Engineer: How does a nanobody cover a stretch of beta strands where greasy side chains lie among charged ones, burying the grease without stranding a charge? Our case is a Mop domain-containing protein from Bacteroidota, possibly just one domain of it.

The target is MNILNGKIVEIKQSGALLLVKIENNNTLFTSIIIEDSEQNKQLEIGKNVRFSFKETEVIISKTSELKISLQNQIHCKVTAIAIGELLAEIILNFNQQLITSLITANACNQLGLQVNDDVVALIKTNEINIRTND

The starting nanobody is QVQLVESGGGLVQAGGSLRLSCAASGSIFSIDRMGWYRQAPGKQRELVAAIHSSGITAYADSVKGRFTISRDNAKNTVYLQMNSLKPGDTAVYYCNLLAELRSDGEEYWGQGTQVTVSS

Structure prediction before any mutation:
Amino acid sequence: MNILNGKIVEIKQSGALLLVKIENNNTLFTSIIIEDSEQNKQLEIGKNVRFSFKETEVIISKTSELKISLQNQIHCKVTAIAIGELLAEIILNFNQQLITSLITANACNQLGLQVNDDVVALIKTNEINIRTND
Amino acid sequence: QVQLVESGGGLVQAGGSLRLSCAASGSIFSIDRMGWYRQAPGKQRELVAAIHSSGITAYADSVKGRFTISRDNAKNTVYLQMNSLKPGDTAVYYCNLLAELRSDGEEYWGQGTQVTVSS
Repeated sequence: MNILNGKIVEIKQSGALLLVKIENNNTLFTSIIIEDSEQNKQLEIGKNVRFSFKETEVIISKTSELKISLQNQIHCKVTAIAIGELLAEIILNFNQQLITSLITANACNQLGLQVNDDVVALIKTNEINIRTND
Repeated sequence: QVQLVESGGGLVQAGGSLRLSCAASGSIFSIDRMGWYRQAPGKQRELVAAIHSSGITAYADSVKGRFTISRDNAKNTVYLQMNSLKPGDTAVYYCNLLAELRSDGEEYWGQGTQVTVSS
């Protein structure tokens, strides 16, 4: 599980949907959530929150400036790689913070990933969960 | 509830060594990652080293070759061996734990231990 801290800087609502923008170290993350819990109703601009996303939901691209629907495009450096039989664990550094991506061994080999590569981590807005720091 | 206890900080001359330890206690289902961050006065907190449950390690470029992270899974303890210390390594060092308790992962921080490297 990836966990980061940030501050809510924008909230937009349409029906039960909330679009939330969170600033982490001058980088914006976007999450889309359903406002159907008391915890989600406590979200407000300026609040410090934790946000999380699964390692399996972190896509890696060696190409920057992609024209795709993944709104969270995070510039990272590869700091470690562990390749197993089926899966590869990729450790990314983002502004002194760690993001882990779990991809197939084949995908890792096809991308030619190496330690110190500059990459883009891609995370879909609906895969980001938000929690208050109660 | 999870608690982190750091030890091993202190004052050391440049070129010297210190060994930090951090023990995790409480109801922990599994540990995903343990690590060390540091923060000097007026600076942003930065990654030093981390060790994942798989055994994979990550280091900041500034400490590669000088610092070694290791863990004892039976004790839920992480160690940071710091060799060839420089005055620029002076900071508060924080233990970091990413763990699963029951359902989702939780992140925990220690209180920090001061490391001071004199020239």

Analyst: The structures and binding effects are plausible, but all are computed and none measured. Numbering is sequential along each chain, with no antibody scheme. Each variant is compared with the reference, the best design so far.

Engineer: The binder's A58, in CDR2, only grazes target T79 and I91. Is A58G bad news for predicted binding?

Analyst: Yes, very bad news. No reliable pose emerges. Glycine removes a methyl group and loosens the backbone, and either might matter.

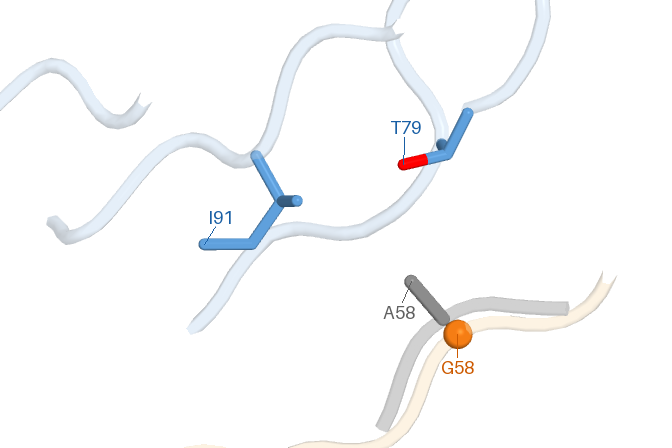
A58G overlaid on the earlier pose near target T79 and I91, with the old side chain gray, the new one orange and target residues blue. These views use one predicted model apiece and draw its polar contacts as dashes; the discussion ignores those that don't recur across predictions.

Engineer: In CDR2, A50 brushes target L98, and I56 rests on target A80, I81, A82 and I91. Would A50P+I56V be a predicted gain or loss?

Analyst: A large loss, with no convincing placement. Proline may disrupt the strand, and valine offers less surface, but their effects can't be separated.

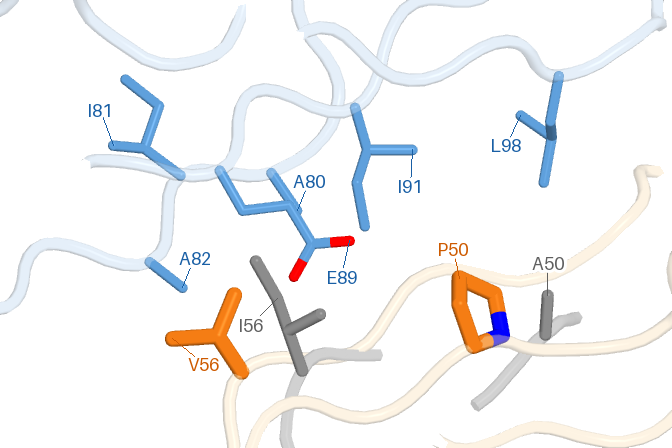
A50P+I56V beside target A80, I81, A82, I91 and L98.

Engineer: Take that same I56 along with CDR3's G105, whose backbone hydrogen-bonds to target R131. Should I56L+G105N bind worse than the reference?

Analyst: Yes, it is predicted to be worse, and its pose is uncertain. Leucine branches differently from isoleucine, while asparagine restricts a flexible backbone position. Either could be responsible.

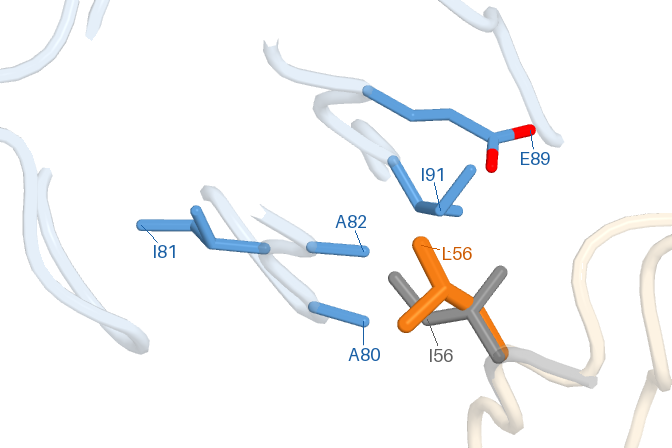
I56L overlaid on the earlier pose near target A80, I81, A82 and I91.

Engineer: The binder's S54 hydrogen-bonds to target E89, beside I56's hydrophobic patch. Is S54G+I56P expected to bind better or worse?

Analyst: Much worse, and it finds no dependable pose. Glycine lacks the hydroxyl that pairs with the carboxylate, and proline could reshape CDR2, so both are suspects.

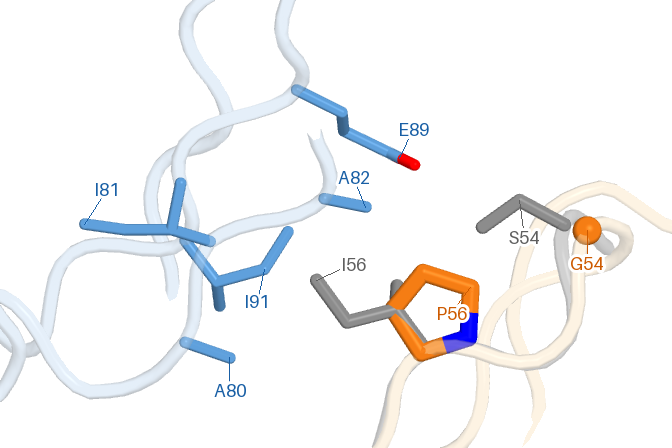
S54G+I56P overlaid on the earlier pose near target A80, A82, E89 and I91.

Engineer: The binder has its own L98, in CDR3, lying against target I3. Gain, loss or no change from L98F?

Analyst: A large predicted loss, leaving no trustworthy contacts to read. A rigid ring may not fit where leucine does.

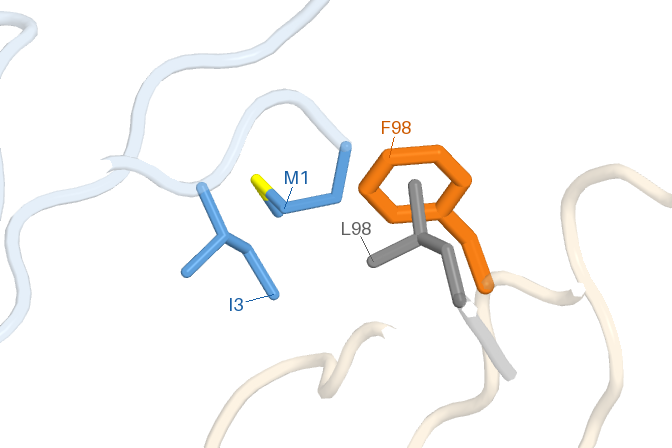
Binder L98F beside target M1 and I3.

Engineer: Is L98Y, replacing that same binder leucine on target I3, bad news for binding?

Analyst: Yes, predicted binding falls steeply, again without a settled pose. A hydroxyl doesn't rescue the ring, which suggests a problem of size or shape.

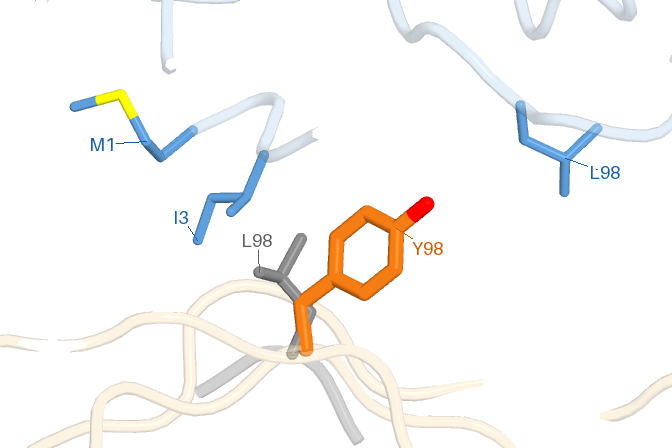
Binder L98Y beside target M1, I3 and L98.

Engineer: In CDR3, G105 has its backbone bond to target R131, and E107 just reaches target N5 and R50. Would G105N+E107R be a gain or a loss?

Analyst: A heavy loss in the prediction, with the placement unresolved. Reversing the charge near target R50 could cause repulsion, but G105N also appears in an earlier losing pair, so blame is uncertain.

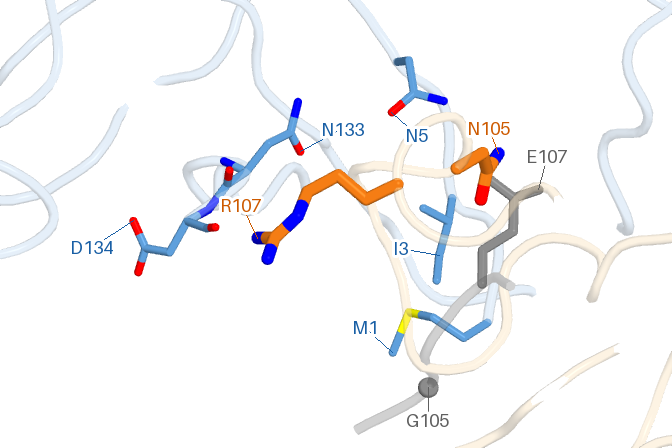
G105N+E107R overlaid on the earlier pose near target M1, I3 and N5.

Engineer: G105Y alone puts a ring on the binder residue that bonds to target R131. Should it bind worse than the reference?

Analyst: No, it should bind about the same, so the reference stays. Tyrosine lies against target M1 and I3, and the binder's I56 picks up target E89, but the backbone bond disappears. The gains and loss may cancel.

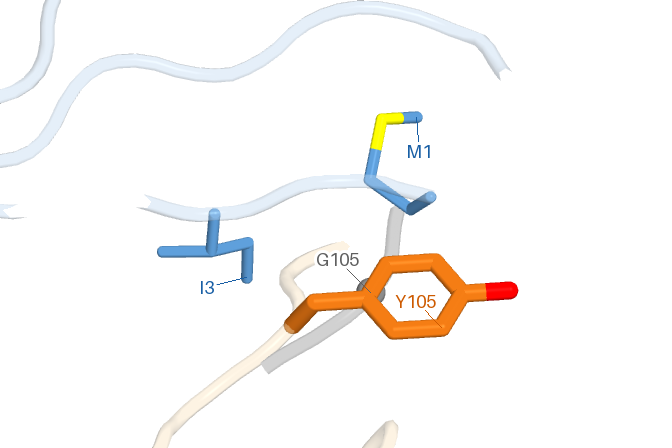
G105Y beside target M1 and I3.

Engineer: And G105H, at the same glycine bonded to target R131? Better or worse?

Analyst: Better; predicted binding improves, and this becomes the reference. Histidine contacts target M1 while keeping the backbone bond to R131. The smaller ring seems to add packing without tyrosine's trade-off.

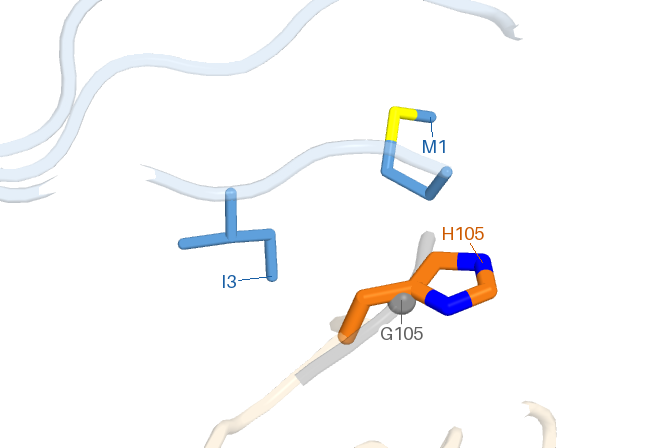
G105H beside target M1 and I3.

Engineer: Back to the binder's L98, on target I3. Gain, loss or no change from L98A?

Analyst: A large computed loss, with no credible pose. Alanine probably leaves a gap. Since both rings also fare badly, the position appears to need something close to leucine's size and shape.

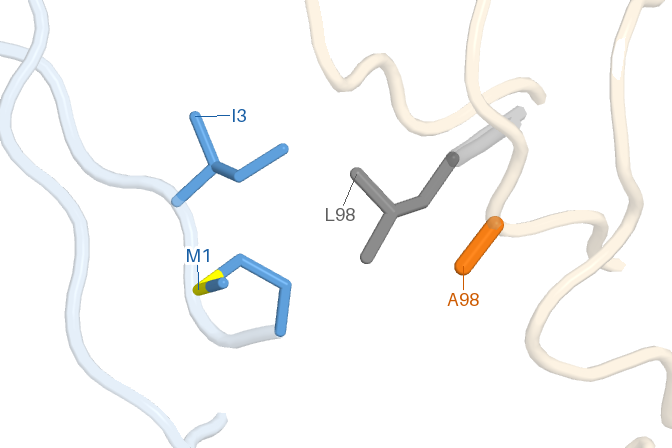
Binder L98A beside target M1 and I3.

Engineer: The binder's E107 now only skims target N5. Is E107H bad news?

Analyst: Yes, predicted binding drops sharply and the pose becomes doubtful. So faint a contact doesn't explain that. Both variants that remove this glutamate lose, so its charge may suit the nearby target arginines or support CDR3.

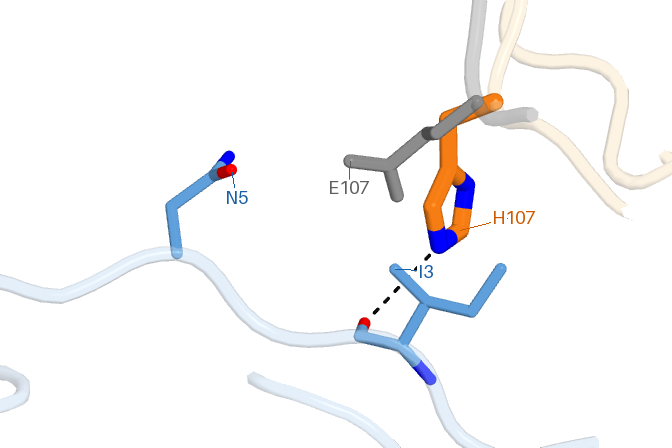
E107H beside target I3 and N5.

Engineer: The binder's A58 still makes only glancing contact with target T79 and I91. Would A58T be a gain or a loss?

Analyst: A predicted gain, and it is carried forward. Threonine settles against target T79. Beta-branched residues suit strands, and this one probably fills space that alanine leaves open and glycine would widen.

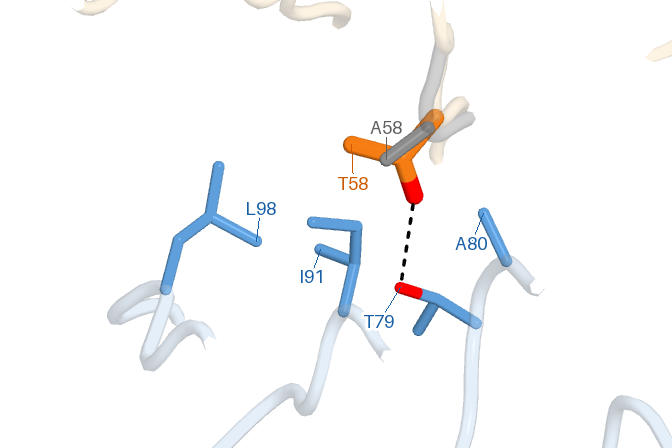
A58T beside target T79, A80, I91 and L98.

Engineer: Now the binder's T58 sits on target T79, and its E106 forms salt bridges with target R50 and R131. Should T58V+E106D bind worse than the reference?

Analyst: No, it should bind better, and both substitutions stay. Valine meets target I91, while aspartate lies against R50 and keeps only that salt bridge. Swapping a hydroxyl for a methyl plausibly suits the isoleucine, but neither substitution can be credited alone.

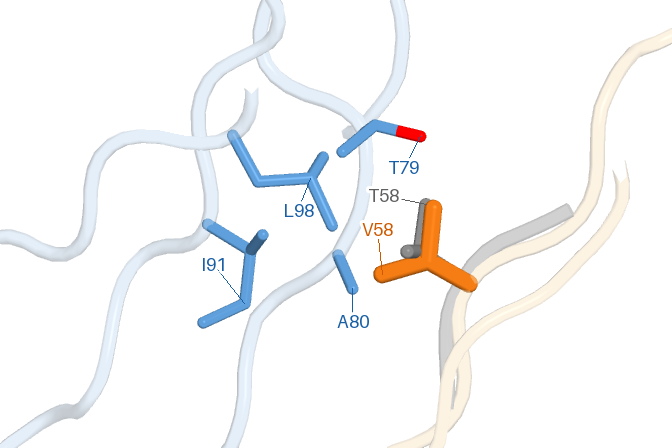
T58V beside target T79, A80, I91 and L98.

Engineer: H52, in CDR2, leans on target I91. Is H52M expected to bind better or worse?

Analyst: Better; modelled binding improves, making this the reference. Methionine also rests on I91, and a flexible, nonpolar chain may fit it more comfortably.

Other contacts shift too. The binder's Y37 gains a hydrogen bond to the backbone of target Q96, and its S103 backbone gains one to target R131. Its I56 leaves target A80, I81 and I91 and picks up E89. The benefit may therefore be spread across the interface.

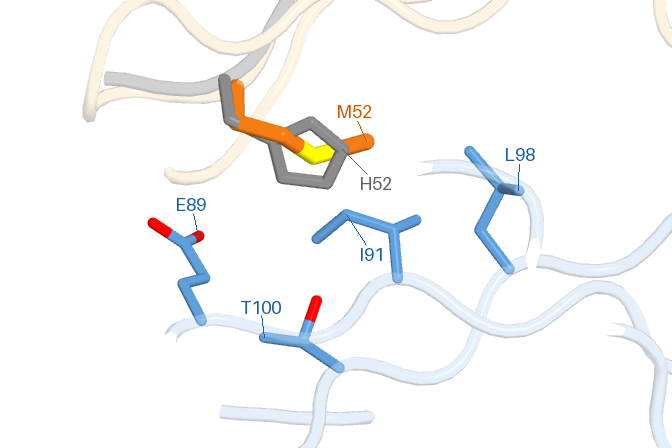
H52M beside target E89, I91, L98 and T100.

Engineer: CDR1's R33 lies on target L98, and CDR2's I56 now contacts target A82 and E89. Gain, loss or no change from R33M+I56N?

Analyst: A large predicted loss, with no reliable pose, so the reference stands. Asparagine makes a packing residue polar and methionine removes a charge, but the pair doesn't reveal which matters.

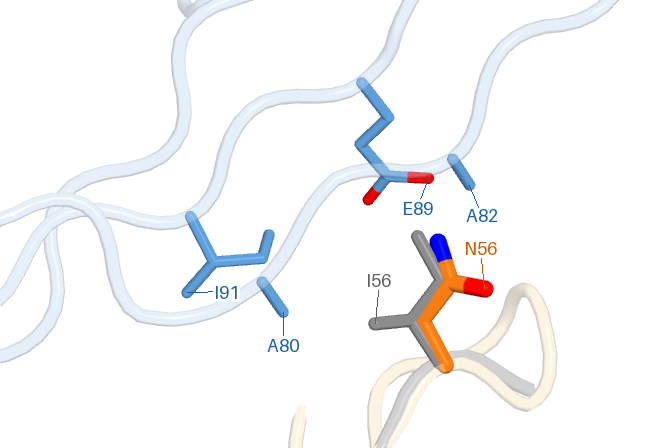
I56N overlaid on the earlier pose near target A80, A82, E89 and I91.

Engineer: Which design comes out best overall?

Analyst: The one carrying H52M+A58V+G105H+E106D relative to the start. It is predicted to bind far better than the starting nanobody, and its interface is modelled with confidence.

Its sequence is QVQLVESGGGLVQAGGSLRLSCAASGSIFSIDRMGWYRQAPGKQRELVAAIMSSGITVYADSVKGRFTISRDNAKNTVYLQMNSLKPGDTAVYYCNLLAELRSDHDEYWGQGTQVTVSS

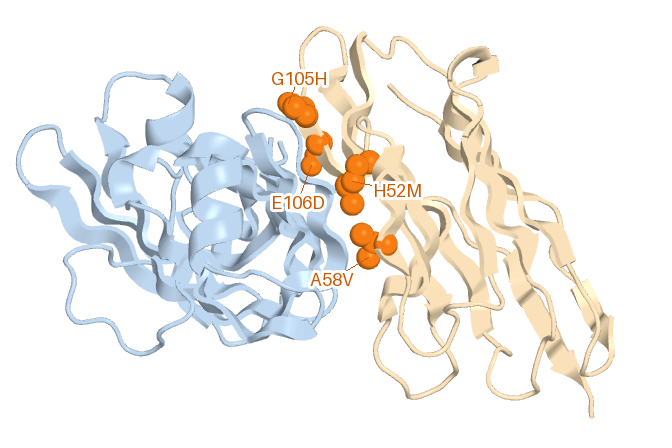
The final complex, with the target pale blue, the binder pale orange and side chains that differ from the start as orange spheres.

Engineer: So what does this target want from a binder?

Analyst: The predictions favor nonpolar CDR2 side chains over the strands: M52 on target I91, V58 on T79 and I91, and I56 on A82 and E89. The binder's S54 supplies a hydroxyl for target E89. Its R33 and framework L47 cover target L98, while Y37 and the L47 backbone hydrogen-bond to target Q96.

In CDR3, they favor leucine at 98 against target I3 and histidine at 105, which in the final model touches target M1 and I3. Acidic residues answer the target's arginines, with D104 bridging R50 and R131, and D106 bridging R50. The backbone bond to R131 now comes from the binder's S103.

On the binder, the predictions argue against aromatics or alanine at 98, glycine at 58 and histidine in place of E107. Prolines in CDR2 and replacements for I56 also deserve caution, though they lose only in pairs, where the cause remains open.